The starting design is a 71-residue helical minibinder, and it sits against a run of helices and loops near the start of its target, an ARM repeat-containing protein from Dikarya (the sequence may be just one domain of it). Everything below, structures and binding effects alike, is computed from models, and none of it has been tested at the bench.

Target: MPAAHNAPQVADAILGNEMFTHYDRPRIANLCEKAGLMQRALEQYEDLADIKRVIVHATTFPVEWLTNYFSCLTTEQSMACLQEMLRVNIRQNLQVVIQIATKYSDILGPVKLIEMLESYKTFEGVYYYLGSIANLSTDPEVHFKYIQAATRTGQIREVERIC
Starting binder: SEKIKEKLKNKKFRREFYDALSRLLEETGNERIYRRYDRKLKKFDEMDPDEVLELAQRILEEVLEFIGENS

Here is the predicted structure of the unmutated complex.
């Protein structure tokens, strides 16, 4: 029993060491996904549909690794992945989504990120995201949205501080 | 891939590659998979880099498939 449970860890280490590179990457990615090695599957997938299916398991990845993974995605891919993470499980994934949105805020665009969060009716998400960037933005729409989100979430002391 | 083929010419890297595959087979805990590939691994030192990579791919695929079936 214990010996059979080590195979996933050994497979993960081999794949992370990049010893097996290229022969049939779609097949390896699919097998990794079925084996529960979601990080290794994500490293191999190139098609957006496959990436979206795996990335929703975001809380199983090291946060730093997942955040850096987004640097390899286009703006369109990044937004699609963040939306999918919220769609599948907003309660589980919101914190990671906000961390990623904060890091890539300039590239993805604060207005688009606010609209995404609002479309999933997570005004706490809007509030925390905008709190992370409020002192850095000169966009009046960003500041208006922050005050609006703070008001909707009952953060009256924070609204008074900003104003 | 050509970088890995070049590394497989290095005796130290080649031994590390063998050890990783052998450990993967042992930790899988599937006697049928182990016997199938252990025989091939005994001829590892005679393989060129392309043969080594093909063997490694087959082992990894079969082990991952087994893990996925038992997850």
């Amino acid at each position: 029993m214990p010996a059979a449970h080590n195979a996933p860890q050994v497979a993960d280490a081999i794949l992370g060491n990049e010893m097996f590179t290229h022969y049939d990457r779609p097949r390896i990615a699919n097998l990794c996904e079925k084996a529960g090695l979601m990080q290794r599957a994500l490293e191999q997938y190139e098609d957006l549909a496959d990436i979206k299916r795996v990335i929703v398991h975001a809380t199983t990845f090291p946060v730093e690794w997942l955040t850096n993974y987004f640097s390899c995605l286009t703006t369109e891919q990044s937004m699609a992945c963040l939306q999918e993470m919220l769609r599948v499980n907003i309660r589980q994934n919101l914190q990671v989504v906000i961390q990623i949105a904060t890091k890539y805020s300039d590239i993805l665009g604060p207005v688009k990120l606010i609209e995404m969060l609002e479309s999933y009716k997570t005004f706490e998400g809007v509030y925390y995201y905008l709190g992370s960037i409020a002192n850095l933005s000169t966009d009046p729409e960003v500041h208006f949205k922050y005050i609006q989100a703070a008001t909707r979430t009952g953060q009256i002391r924070e609204v008074e501080r900003i104003c | 891939s050509e970088k890995i083929k070049e590394k497989l010419k290095n005796k130290k890297f080649r031994r590390e590659f063998y050890d990783a595959l052998s450990r993967l087979l042992e930790e899988t805990g599937n006697e049928r998979i182990y016997r199938r590939y252990d025989r091939k691994l005994k001829k590892f030192d005679e393989m060129d880099p392309d043969e080594v990579l093909e063997l490694a791919q087959r082992i990894l695929e079969e082990v991952l498939e087994f893990i996925g079936e038992n997850s």

Two binder helices do most of the work. On helix 2, Phe17 covers the target's Met19 and Phe20, Leu24 nestles against the target's Val10, Ala11 and Ile14, and Glu27 hydrogen-bonds to the target's Asn6. On helix 4, Leu60 and Leu64 lie on greasy target side chains, Glu61 and Glu65 form salt bridges with the target's Arg27, and Ile67 rests on the target's Ala7, Pro8 and Ala35. Each trial below modifies the running best at that point.

Trial 1 is a single substitution on helix 4, Ala56→Trp. The Ala56→Trp variant's affinity probably rises above the running best. Ala56 touches only the target's Phe20. Trp56 reaches the target's Ile14, Phe20 and Tyr23 and hydrogen-bonds to the backbone of His22. A large aromatic likely suits this greasy, aromatic patch. Trp56 is carried forward.

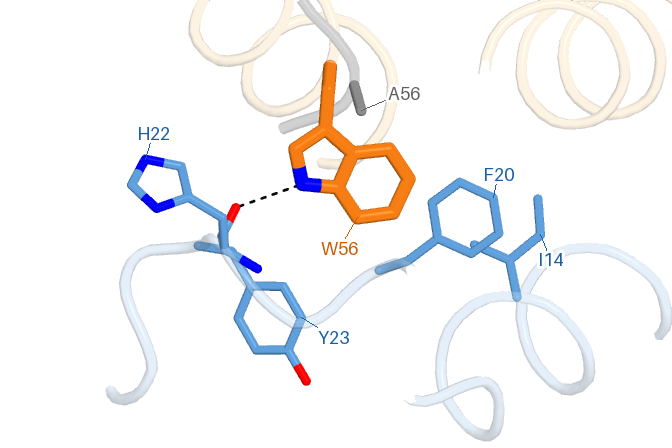
Ala56→Trp beside the target's Ile14, Phe20, His22 and Tyr23, with the old side chain gray, the new one orange and the target blue. Each close-up shows one of several predicted models, with close polar atoms joined by dashes; the description keeps to bonds found in a majority of the models.

Trial 2 combines Phe13→His, Glu27→Arg and Leu64→Met. What this trio does, basically, is leave predicted binding about as it was. His13 still meets the target's Met19, and Arg27 keeps Glu27's contacts with the target's Asn6 and Val10. Met64 gives up the target's Ile28 but picks up Leu37. Contacts are mostly swapped like for like, which may be why little changes. The running best stays.

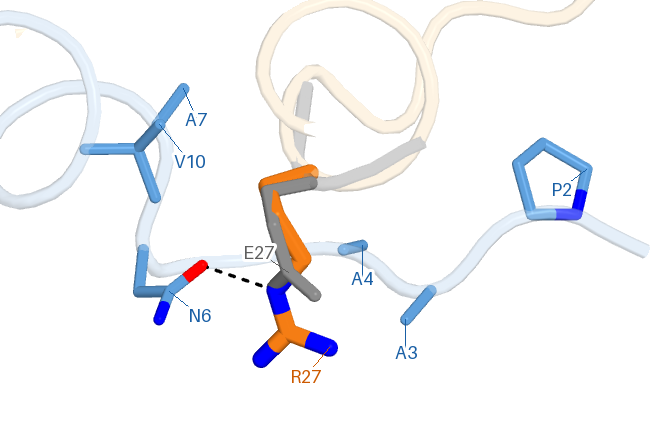
Glu27→Arg near the target's Asn6, Ala7 and Val10.

Trial 3 combines Phe13→Asp, Glu27→Ile and Leu53→Val. For this variant, we'd expect binding to be weaker than the running best's. Ile27 trades the target's Asn6 for Ala7, Val10 and Ala11, while Asp13 still touches Met19. Val53 loses Leu53's contact with the target's His22, and Trp56 loses its hydrogen bond there. The smaller Val may simply be too short, though the three changes can't be separated. None is kept.

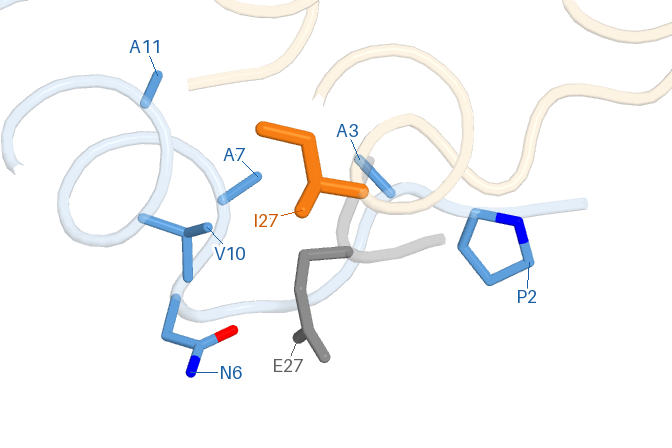
Glu27→Ile near the target's Asn6, Ala7, Val10 and Ala11.

Trial 4 is a clean single test, Ile67→Gln, near the end of helix 4. The Ile67→Gln variant's affinity probably sinks far below the running best. Ile67 sits on the target's Ala7, Pro8 and Ala35; with Gln67, the model can't settle on a reliable placement. A polar side chain is likely a poor fit for such a nonpolar spot. Ile67 stays.

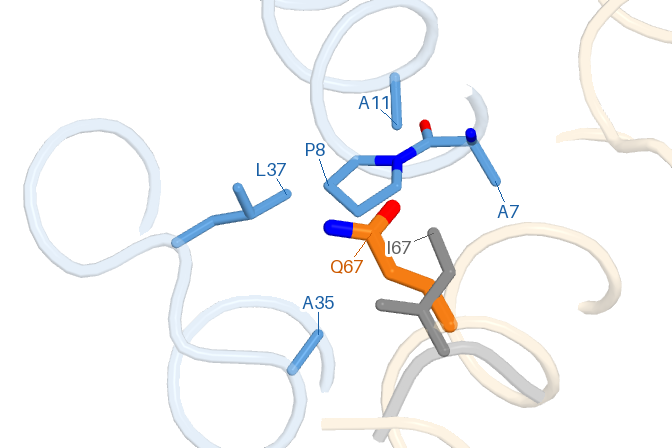
Ile67→Gln near the target's Ala7, Pro8 and Ala35.

Trial 5 stacks Arg23→Met, Leu24→Val, Leu53→Arg and Leu64→Val. What this set does, basically, is reduce predicted binding by a large margin. The original residues cover the target's Val10, Ala11 and Ile14 from helix 2, and His22, Ile28, Leu31 and Cys32 from helix 4. No dependable pose emerges for the variant, so the new contacts can't be read. Trimming two leucines probably costs greasy contact, but the blame can't be divided. The running best is unchanged.

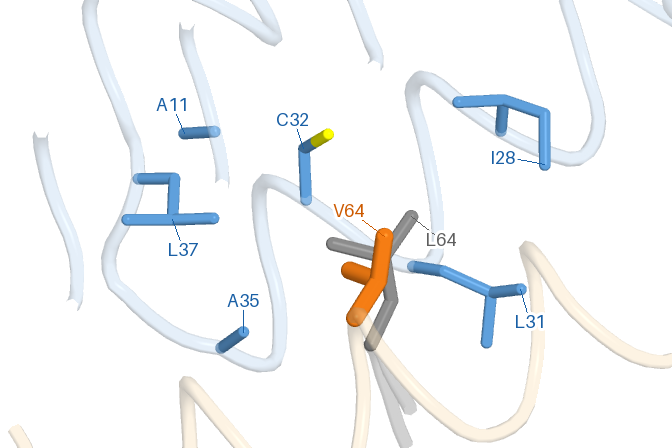
Leu64→Val near the target's Ile28, Leu31 and Cys32.

Trial 6 is Gly29→Asn, in the loop after helix 2. For the Gly29→Asn variant, we'd expect binding to be roughly on par with the running best's. Gly29 has no lasting contact with the target, and Asn29 only grazes the target's Ala3. So marginal a contact probably adds little. Gly29 stays.

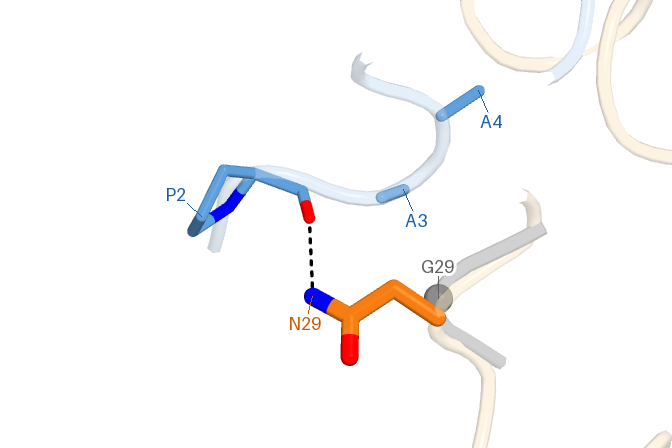
Gly29→Asn near the target's Pro2, Ala3 and Ala4.

Trial 7 changes three helix 4 positions: Leu60→Asn, Glu61→Asp and Glu65→Asp. The variant's affinity probably sinks far below the running best. Leu60 fills a site lined by the target's Leu15, Tyr23 and Ile28, while Glu61 and Glu65 both pair with Arg27 and lie along Leu31. The modelled variant has no trustworthy pose. Polar Asn is likely unwelcome in that greasy site, but the shorter acids may share the blame. All three originals stay.

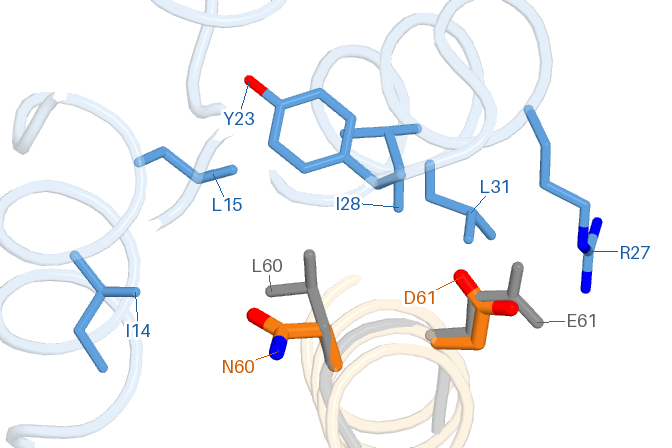
Leu60→Asn and Glu61→Asp, laid onto the earlier design's pose, near the target's Leu15, Tyr23, Arg27, Ile28 and Leu31.

Trial 8 combines Phe17→Tyr, Ala20→Gln, Glu54→Asp and Ser71→Asn. What this set does, basically, is boost predicted binding. Tyr17 still covers the target's Met19 and Phe20, Gln20 still touches Phe20, and position 54 faces no target residue in either version. The clearest change is at the tail, where Ser71 merely brushes the target's Lys34 and Ala35 but Asn71 hydrogen-bonds to their backbone. That added polar contact may help, though nothing here isolates it. All four are carried forward.

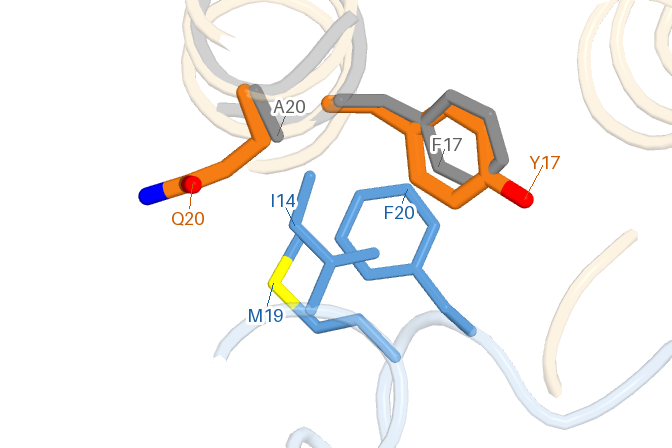
Phe17→Tyr and Ala20→Gln near the target's Ile14, Met19 and Phe20.

Trial 9 tries Phe13→Asp, Leu21→Glu, Arg23→Lys and Leu53→Phe. For this variant, we'd expect binding to be far weaker than the running best's. The whole pose shifts. Asp13 loses the target's Met19, Lys23 loses Val10, and Tyr17 and Gln20 both come away from Phe20. Glu21 gains a hydrogen bond to the target's Asn17, and Phe53 keeps His22. Putting acids at two greasy positions is a plausible cause, but not a proven one. Nothing carries over.

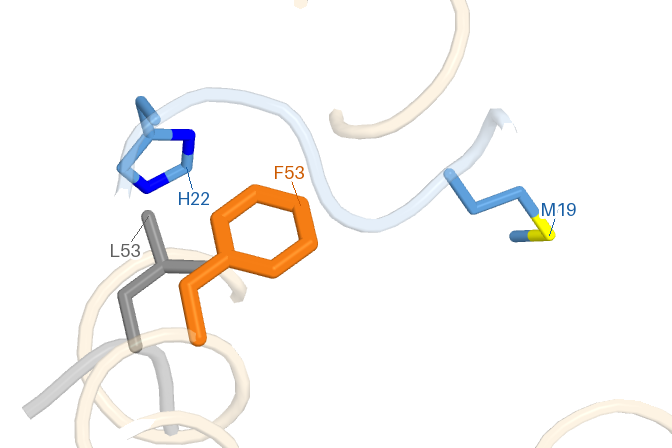
Leu53→Phe near the target's Met19 and His22.

Trial 10 combines Phe13→Tyr, Gln57→Glu and Ile59→Val. The variant's affinity probably rises above the running best. Tyr13 still packs against the target's Met19, and position 59 has no stable target contact before or after. Gln57 hydrogen-bonds to the target's His22; Glu57 instead hydrogen-bonds to the backbone of Asp24, while staying against Tyr23. Tyr17 also gains a hydrogen bond to Met19's backbone. These new polar links may account for the gain, with credit shared across the set. All three substitutions are carried forward.

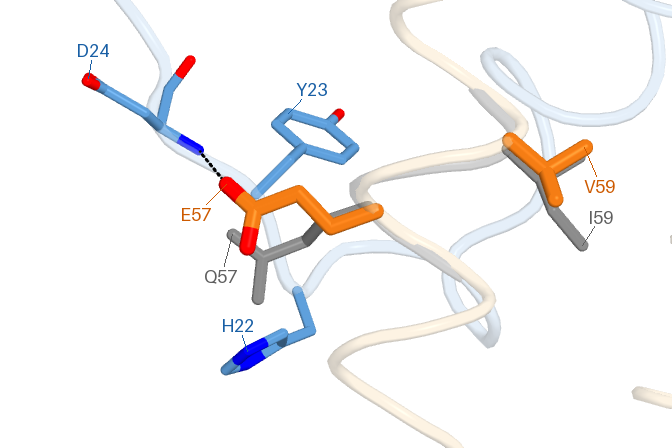
Gln57→Glu and Ile59→Val near the target's His22, Tyr23 and Asp24.

Trial 11 combines Arg23→Lys, Pro49→Val and Glu62→Asp. What this trio does, basically, is reduce predicted binding by a large margin. Lys23 lets go of the target's Val10, while positions 49 and 62 touch no target residue in either version. Tyr13, Glu16 and Tyr17 all lose contacts with Met19. The direct contacts don't explain why such remote changes would matter so much. The running best stays.

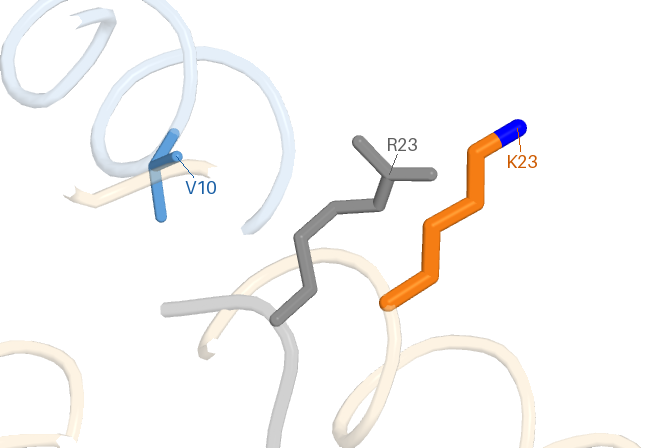
Arg23→Lys near the target's Val10, from the three-substitution variant.

Trial 12 combines Tyr17→Phe, Leu60→Ile, Ile67→Val and Asn71→His. For this variant, we'd expect binding to be far weaker than the running best's. Phe17 lacks Tyr17's hydrogen bond to Met19's backbone. Ile60 loses the target's Leu15 and Tyr23, and Val67 keeps Ala7 but not Pro8 or Ala35. His71 holds on to Ala35's backbone only. Several modest losses probably add up, with no single culprit identified. All four originals stay.

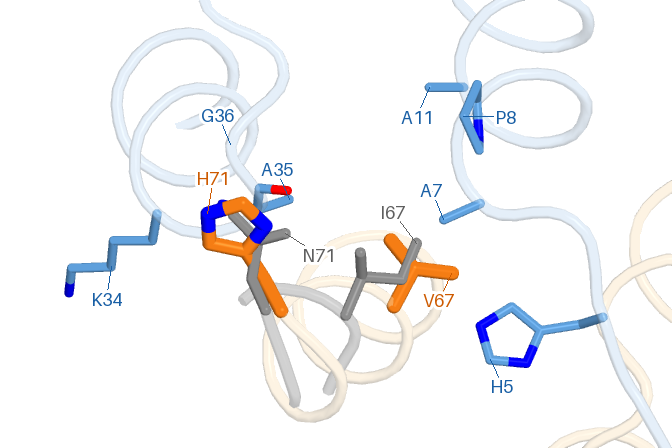
Ile67→Val and Asn71→His near the target's Ala7, Pro8, Lys34, Ala35 and Gly36.

Trial 13 returns to Arg23→Lys, this time alone. The Arg23→Lys variant's affinity probably stays about level with the running best. Lys23 packs against the target's Val10 just as Arg23 does, and the two share a positive charge and a long chain, which likely makes them interchangeable. So the drop in trial 11 seems to need Pro49→Val, Glu62→Asp or both. Arg23 stays.

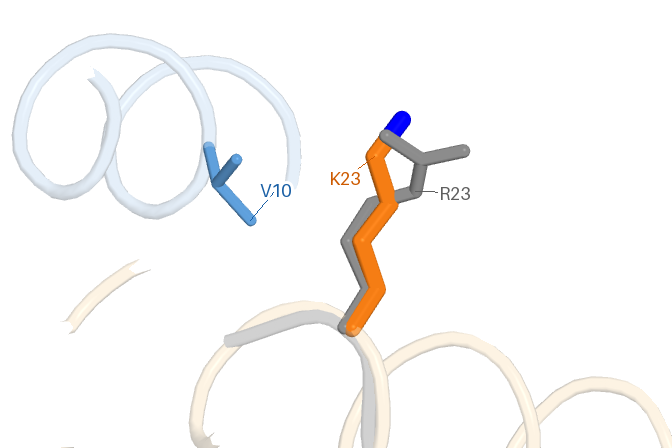
Arg23→Lys on its own, near the target's Val10.

Trial 14 combines Ile4→Phe, Leu53→Met and Glu57→Asp. What this trio does, basically, is reduce predicted binding by a large margin. Phe4 and Met53 both pack against the target's His22. Asp57, however, gives up Tyr23 and the backbone of Asp24 for a hydrogen bond to His22. The shorter acid may not reach as well, but the other two changes could contribute. The running best is unchanged.

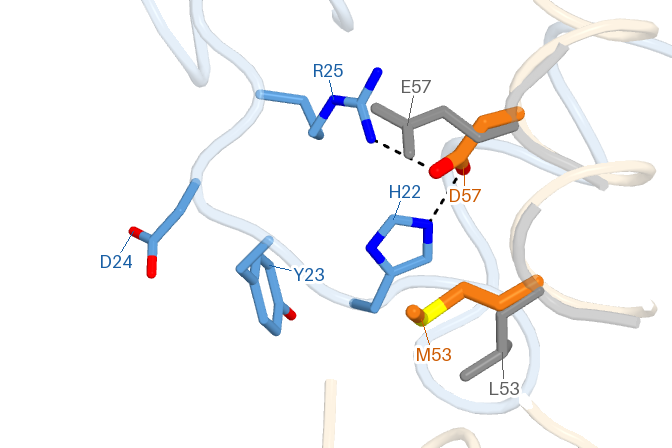
Leu53→Met and Glu57→Asp near the target's His22, Tyr23 and Asp24.

Trial 15 combines Gln20→Ser, Leu24→Arg and Glu61→Ala. For this variant, we'd expect binding to be far weaker than the running best's. Ser20 loses the target's Ile14, Arg24 keeps Ile14 but drops Val10 and Ala11, and Ala61 only skims Arg27 and Leu31. A charged side chain in Leu24's greasy site is a likely problem, though the trial can't single it out. None is kept.

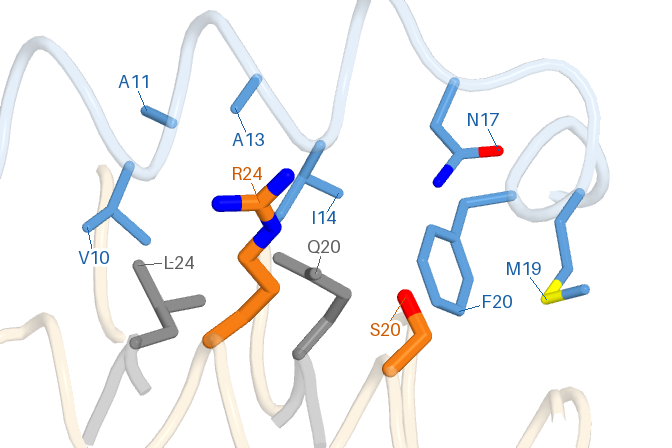
Gln20→Ser and Leu24→Arg near the target's Val10, Ala11, Ile14 and Phe20.

Trial 16 combines Tyr17→Asn, Leu24→Tyr, Leu53→Pro and Gly68→His. The variant's affinity probably sinks below the running best. Asn17 barely meets the target's Met19 and loses Phe20. Tyr24 stays on Val10 and Ile14, Pro53 moves from His22 to Met19, and His68 gains a hydrogen bond to Lys34's backbone. Losing the aromatic ring at 17 may outweigh that gain, but the four changes remain entangled. None is kept.

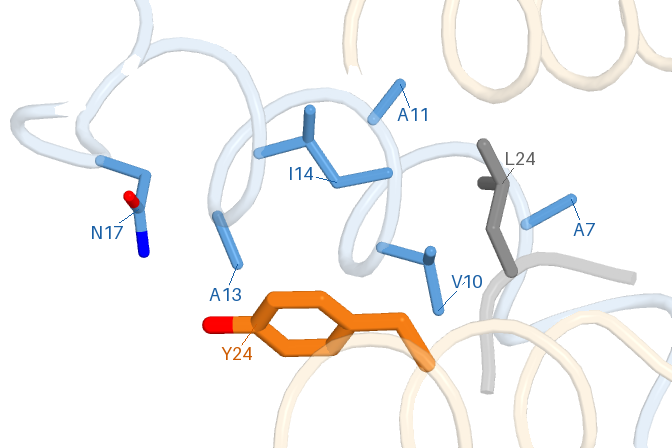
Leu24→Tyr near the target's Val10, Ala11, Ala13 and Ile14.

The overall best is therefore the design from trial 10, which combines the substitutions of trials 1, 8 and 10. It is predicted to bind far more strongly than the starting design.

Final binder: SEKIKEKLKNKKYRREYYDQLSRLLEETGNERIYRRYDRKLKKFDEMDPDEVLDLWERVLEEVLEFIGENN

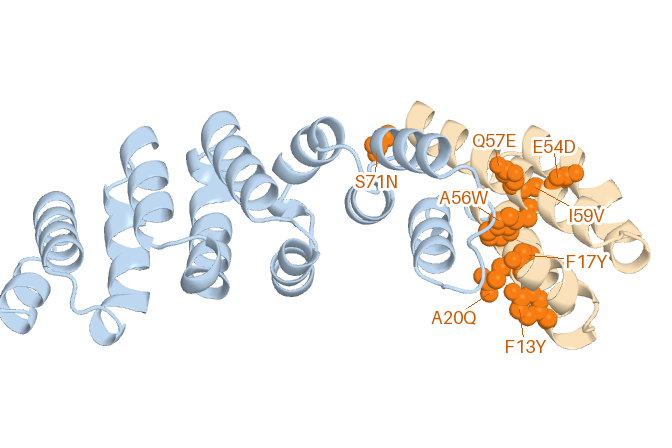
The whole final complex, target pale blue and binder pale orange, with side chains that differ from the start as orange spheres.

So what does this target want? The predictions favor a greasy core, with polar contacts around it. The best-supported lessons come from single substitutions: a big aromatic at 56, over the target's Ile14 and Phe20, and a nonpolar side chain at 67, where Gln fares badly. Position 23 accepts Arg or Lys, and 29 matters little.

The rest is more tentative, because the substitutions came in groups. Leu looks like the safe choice at 24, 53 and 60, since every replacement tried there sits in a weaker variant. Leu also suits 64, though Met appears in a variant that holds level. Tyr works at 13 and 17, while Asp at 13 turns up only in weaker variants. Glu at 57, 61 and 65 fits the target's Asp24 backbone and Arg27, and shortening any of these to Asp goes along with large predicted losses. Asn at 71 reaches the backbone of the target's Lys34 and Ala35. Above all, avoid putting polar or charged groups into the greasy sites, and be wary of altering Pro49 and Glu62 together, even though neither touches the target.